The surface this nanobody covers is mostly helical, with a loop bearing two tyrosines at one side, and it mixes aliphatic side chains with charged and polar ones. It belongs to an ArpU family phage transcriptional regulator from Erysipelotrichales, possibly just one domain of it.

Target: MKGTNTLTFKQKQAVVKSLFKQYHRAKLRLYCLENMNYYPQVSTSVIKETKNQYKKSMAERLNSGIEDKDELKSLISSFEMIIKALSHDSQLIIVNEYVEQKENEWWVDYYSRATYYRLKTRALEEFLFYVNVY

Starting nanobody: EVQLVESGGRLVRTGGSLRLSCAASGFKSYIRYIGWFRQAPGKEREVVAAIDVDDGSTWHADSVKGRFTISRDNAKNTVYLQMNSLKPEDTAVYYCAAGIGDPRREPFYQYWGQGTQVTVSS

This is the structural model for those sequences.
């Protein structure tokens, strides 16, 4: 949390947006691999990494360039586990804005502006905390 | 992709029973609740029951408690709403929805079916 506590609100938004861009790219890559039965896969055993890959941070895994289905599934699952660990209002905000990418102001019928921005700040901080320790 | 398909809505007489089904597919691992909502003509949509897909616990609104029962068949990924002792005020379009967070509040449901009509006649 120390690194994320010094970031501005805009900087936190930019980082989370960038992370979810990579999440969506991973989902698209996995979809393509699962629906192209004739496409040969390059196995990670050919360019083998250690059995200790479970110790890599999420940031390291996002930067490594993943082509293996099992690693893509693991990365996607890590995002979704983090989302499940968030507080209830943080889950709503992260899912609506970054996973489902709902239109701006989806929240105006449910929250005051002050409440929304307070909850969004908390959501970004919670998400970044889990990304940094995972 | 998450898909929810309701079925079972029809015309029934007051005091009758009806079971609605919601076939769910494409669930993401962070989805925790499936709920039944209803919207009567001219009224706001309201949650009537919810089930936690992780531990199976259920919740029912006071207006239907004792008459409606939500349940789930894990093998089929199907959620049911058993409706007994039906009243004319239960007439509504019933929606199945899936979400996370707070199961009693509509904004916490991101995925919705198209609805099934239930009509309770005198």

All structures and binding effects here are computed, not measured. Numbering is sequential along each chain rather than by an antibody scheme. Mutations are always in the binder, and each trial starts from the best design so far, the parent sequence.

Trial 1 is G101→N/F108→V, in CDR3. The G101 backbone hydrogen-bonds to target Q91, and F108 rests against target H88, D89 and L92. Compared with the parent sequence, this binder shows a large loss of predicted affinity. No reliable pose emerges, so neither mutation can be singled out.

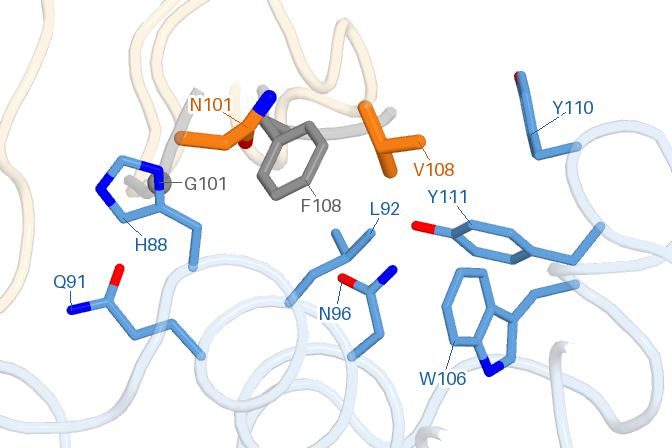
G101→N/F108→V laid onto the parent's pose, with old side chains gray, new ones orange and target residues, including H88, Q91 and L92, blue. Throughout, dashed lines are the polar contacts of just the one model drawn; the text goes by what most predictions agree on, which may be fewer bonds.

Trial 2, D102→N, neutralizes a CDR3 residue that only grazes target H88. The variant is predicted to bind worse. It cannot be placed with confidence, and so faint a contact does not explain the loss.

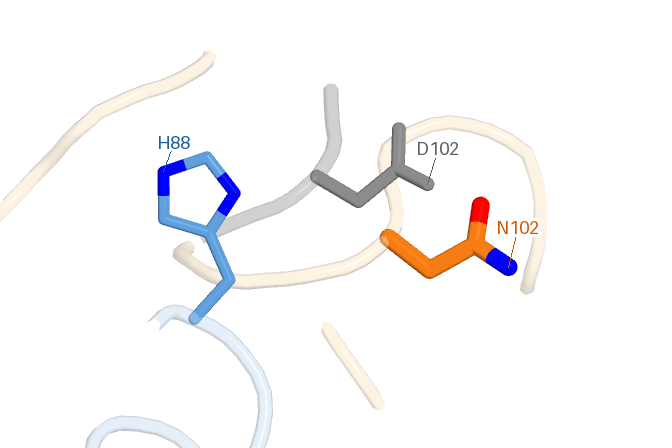
D102→N beside target H88.

Trial 3, Q110→Y, replaces a CDR3 glutamine lying against target V95. Against the parent sequence, the variant loses heavily on predicted affinity. Its pose is uncertain, though a rigid ring may fit poorly where a flexible amide sits.

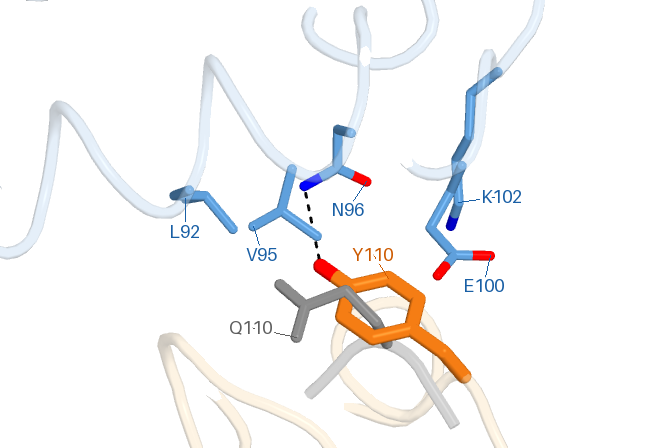
Q110→Y near target V95, N96 and E100.

Trial 4 is Y30→F/G101→F. Y30, in CDR1, touches target E80, I83 and V95, while G101 bonds to target Q91. The binder carrying both shows a steep drop in computed affinity. There is no dependable pose from which to read a cause.

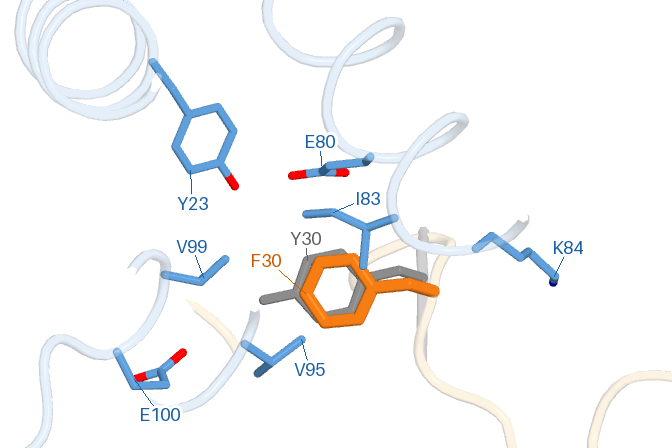
Y30→F, one mutation of the pair, among target E80, I83 and V95.

Trial 5 is Y30→F alone, removing the hydroxyl from the ring that meets target E80, I83 and V95. This variant is predicted to bind better and becomes the parent sequence. F30 keeps those contacts and adds target V99, which binder K28 now reaches too. The plain ring probably suits this largely nonpolar patch. The result also points to G101→F as the damaging change in trial 4.

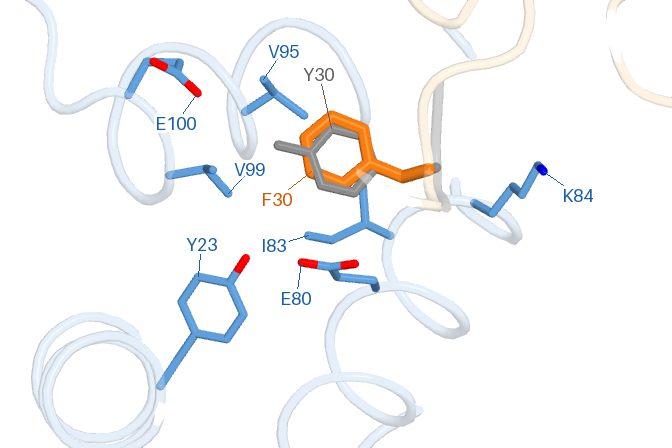
Y30→F with target E80, I83, V95 and V99.

Trial 6 is K28→D/G101→Y. K28, in CDR1, touches target V99 and sits near the like charge of target K27; G101 bonds to target Q91. Against the parent sequence, the variant loses by a wide margin on modelled affinity. It has no trustworthy pose, like the other G101 replacements, suggesting that this position needs glycine's size or backbone freedom.

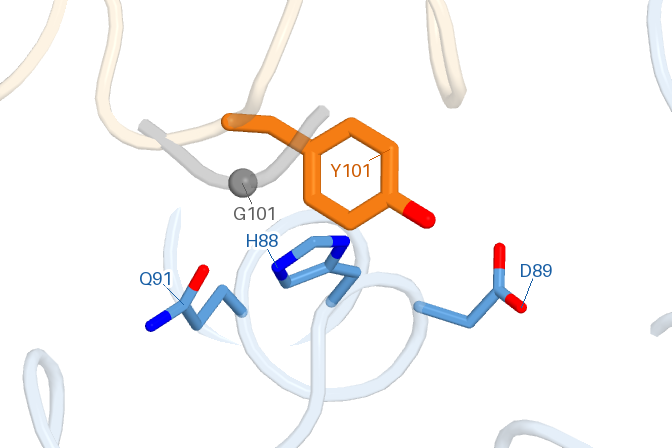
G101→Y laid onto the parent's pose, near target H88, D89 and Q91.

Trial 7 is K28→R/I100→W. K28 lies by target K27 and V99, and I100, in CDR3, contacts target K84 and Q91. Relative to the parent sequence, predicted affinity falls sharply. The pose is unresolved. Arginine keeps the positive charge and tryptophan may be too bulky, but their effects cannot be separated.

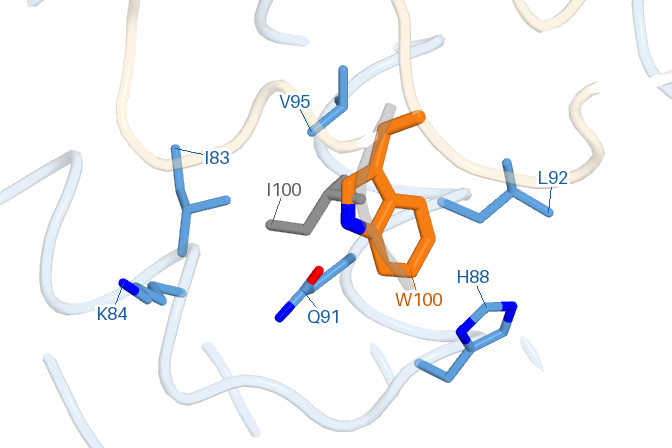
I100→W near target K84, Q91 and V95.

Trial 8, F30→V, shrinks the side chain touching target E80, I83, V95 and V99. The variant is expected to bind worse. V30 meets target E80, I83 and K84 but neither valine, and binder K28 also loses target V99. A ring's reach seems necessary to span the patch.

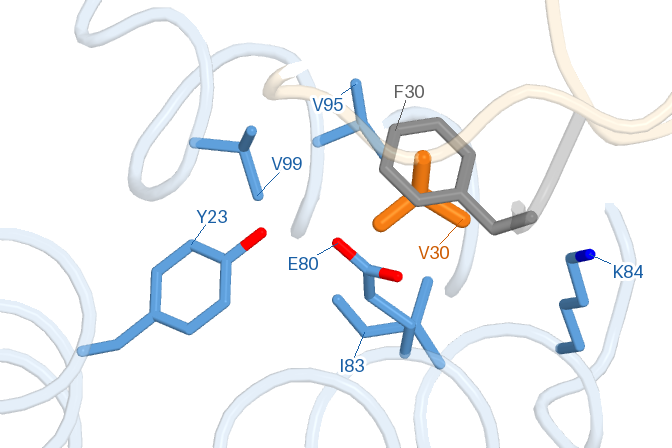
F30→V with target I83, K84, V95 and V99.

Trial 9, Q110→N, shortens the residue on target V95 by one methylene. Against the parent sequence, it loses badly on predicted affinity. N110 only brushes target V95, N96, E100 and K102, and binder K28 and F30 both leave target V99. Since the amide is retained, length apparently matters.

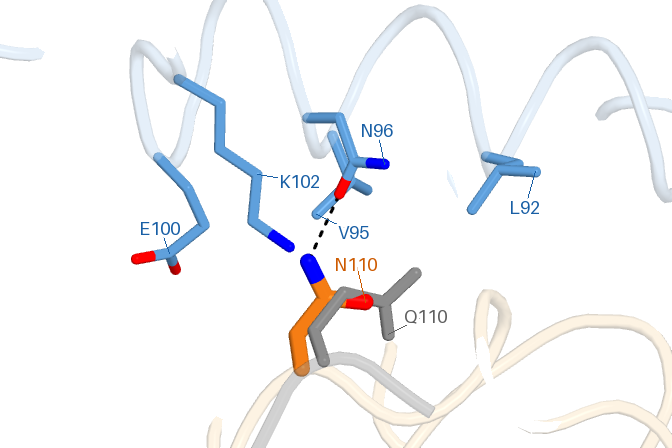
Q110→N near target V95, N96, E100 and K102.

Trial 10 is S29→K/P107→N. S29, in CDR1, makes backbone hydrogen bonds with target E80 and K84 and a side-chain one with E80; P107, in CDR3, leans on target Y110. This binder shows a large loss of computed affinity. It docks differently, with K29 salt-bridging target D89 and touching target Y110, and N107 against target E80 and K84. The new contacts evidently do not repay the lost arrangement.

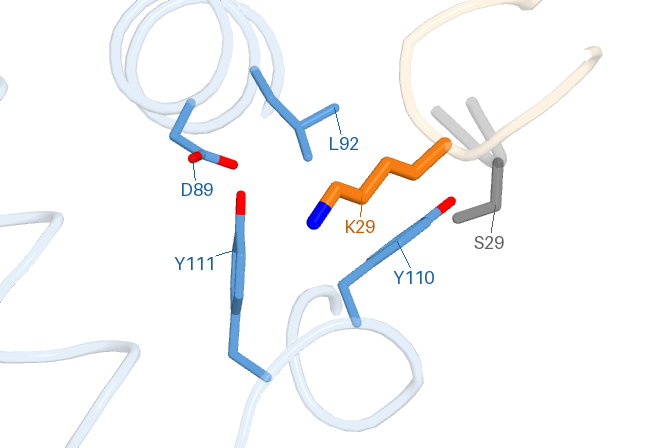
S29→K near target D89 and Y110, with the old binder laid onto the new pose.

Trial 11 is I100→V/P107→K. I100 touches target K84 and Q91, and P107 touches target Y110. The variant is predicted to bind better, and both mutations carry forward. V100 keeps only target Q91, while K107 lies along target L92 and Y110 and hydrogen-bonds to target Y111. Lysine's long stem and polar tip plausibly suit this spot, although neither mutation is tested alone.

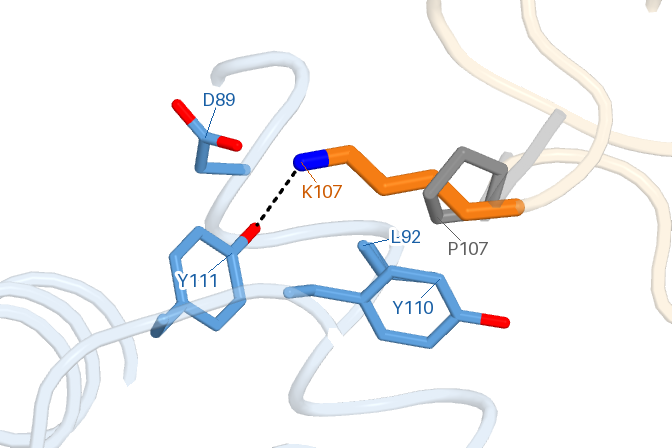
P107→K with target L92, Y110 and Y111.

Trial 12 is F30→Y/Q110→K. F30 covers target E80, I83, V95 and V99, and Q110 also meets V95. Against the parent sequence, the variant loses heavily on modelled affinity. Y30 gives up target E80 and I83 and hydrogen-bonds to target E100. K110 keeps target V95, bonds to N96 and salt-bridges E100, but approaches target K102. Lost packing and charge repulsion may outweigh the added bonds.

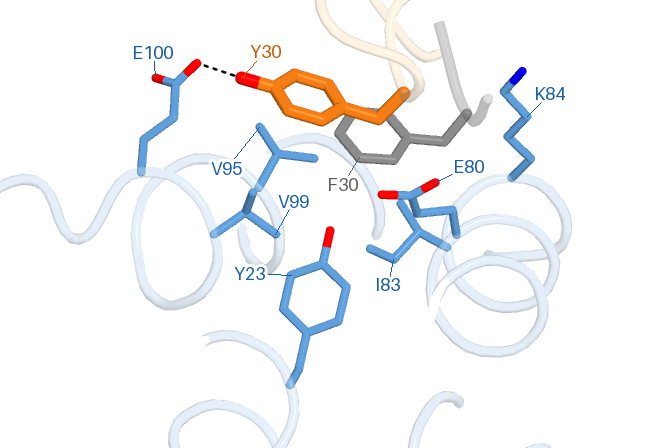
F30→Y with target I83, V95, V99 and E100.

Trial 13 is S29→K/R32→D, both in CDR1. S29 bonds to target E80 and K84, and R32 scarcely reaches that lysine. Compared with the parent sequence, this binder shows far lower predicted affinity. No convincing pose results. Lysine at 29 is a suspect, being shared with trial 10, but is not isolated.

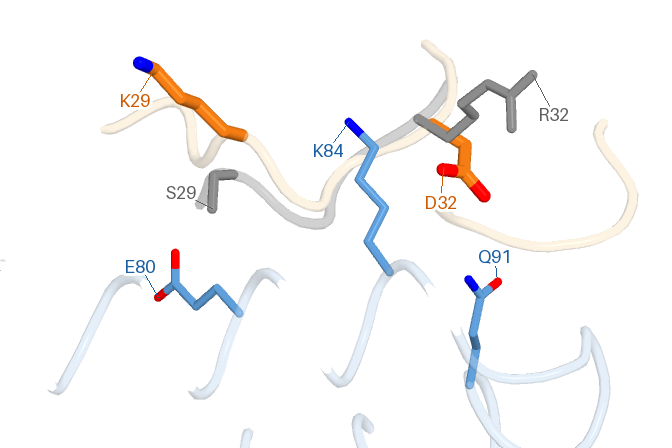
S29→K/R32→D laid onto the parent's pose, near target E80, K84 and Q91.

Trial 14 is K28→Y/S29→T. K28 touches target V99 close to target K27, and S29 bonds to target E80 and K84. The variant is predicted to bind better and becomes the parent sequence. Y28 hydrogen-bonds to target K27 and lies against E80 and V99, while T29 preserves serine's bonds. Trading repulsion for a hydrogen bond is a likely reason, though threonine may contribute.

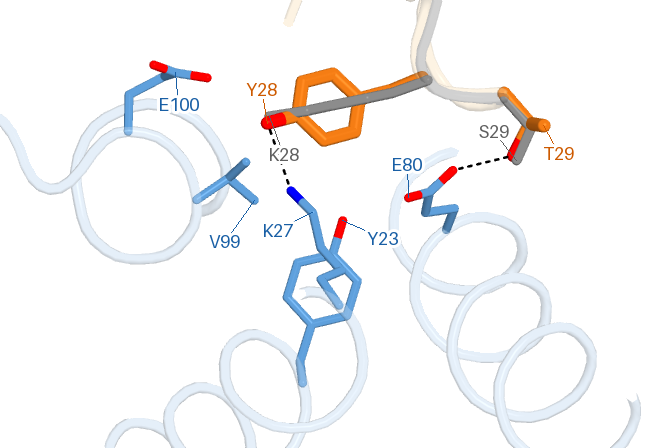
K28→Y/S29→T with target K27, E80 and V99.

Trial 15 is F108→Y/Q110→V. F108 sits on target H88 and L92, and Q110 on target V95. Against the parent sequence, the variant loses greatly on computed affinity. The binder moves: Y108 contacts target L33 and hydrogen-bonds to target E67, and V110 skims target C32. The pair presumably undermines the original pose.

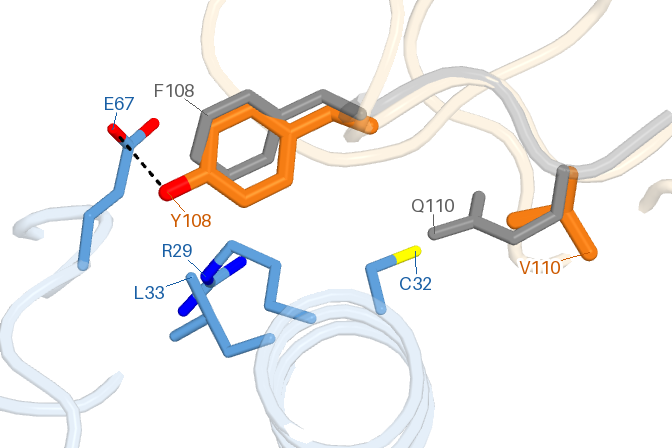
F108→Y/Q110→V near target C32, L33 and E67, with the old binder laid onto the new pose.

Trial 16 is E106→R/F108→Y. E106, in CDR3, has no lasting target contact, and F108 touches target H88 and L92. The variant is predicted to bind about as well, so the parent sequence stays. R106 likewise finds no steady partner. Y108 keeps the ring's contacts and hydrogen-bonds to target D89, but binder K107 loses its bond to target Y111, perhaps an even trade. This makes Q110→V the likelier cause of the loss in trial 15.

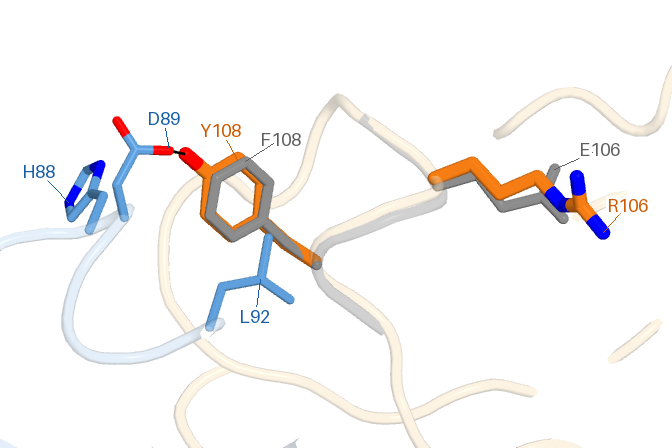
E106→R/F108→Y with target H88, D89 and L92.

The best design overall comes from trial 14. It carries K28→Y/S29→T/Y30→F/I100→V/P107→K, has a confidently modelled interface and is predicted to bind far better than the start.

Final sequence: EVQLVESGGRLVRTGGSLRLSCAASGFYTFIRYIGWFRQAPGKEREVVAAIDVDDGSTWHADSVKGRFTISRDNAKNTVYLQMNSLKPEDTAVYYCAAGVGDPRREKFYQYWGQGTQVTVSS

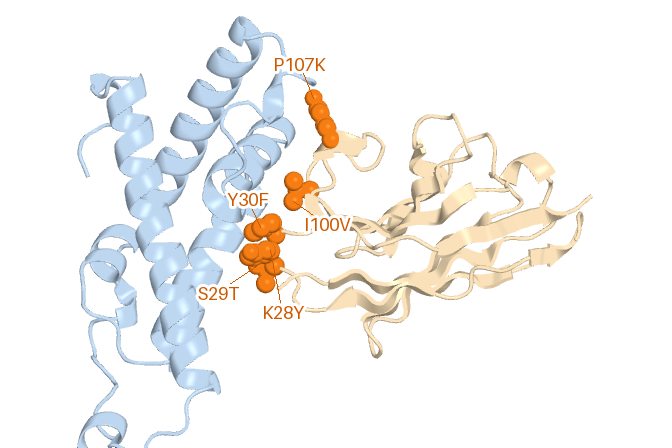
The whole final complex, with the target pale blue, the binder pale orange and side chains that differ from the start as orange spheres.

For this target, the predictions favor an interface shared mainly between CDR1 and CDR3. In CDR1, that means phenylalanine at 30 across target I83, V95 and V99, a small hydroxyl residue at 29 for target E80 and K84, and tyrosine at 28 beside target K27. In CDR3, they favor glycine at 101 and a modest aliphatic residue at 100 against target Q91, lysine at 107 by the target's loop tyrosines, an aromatic ring at 108 on target H88 and L92, glutamine at 110 on target V95, and keeping aspartate at 102. Two unmutated binder residues also take part: D54 salt-bridges target K84, and Y111 hydrogen-bonds to target E100.

The predictions disfavor replacing G101 or Q110 and putting valine or tyrosine at 30. On the weaker evidence of paired mutations, they also disfavor lysine at 29 and tryptophan at 100. Extra polar bonds are not predicted to pay when they cost the existing packing or pose.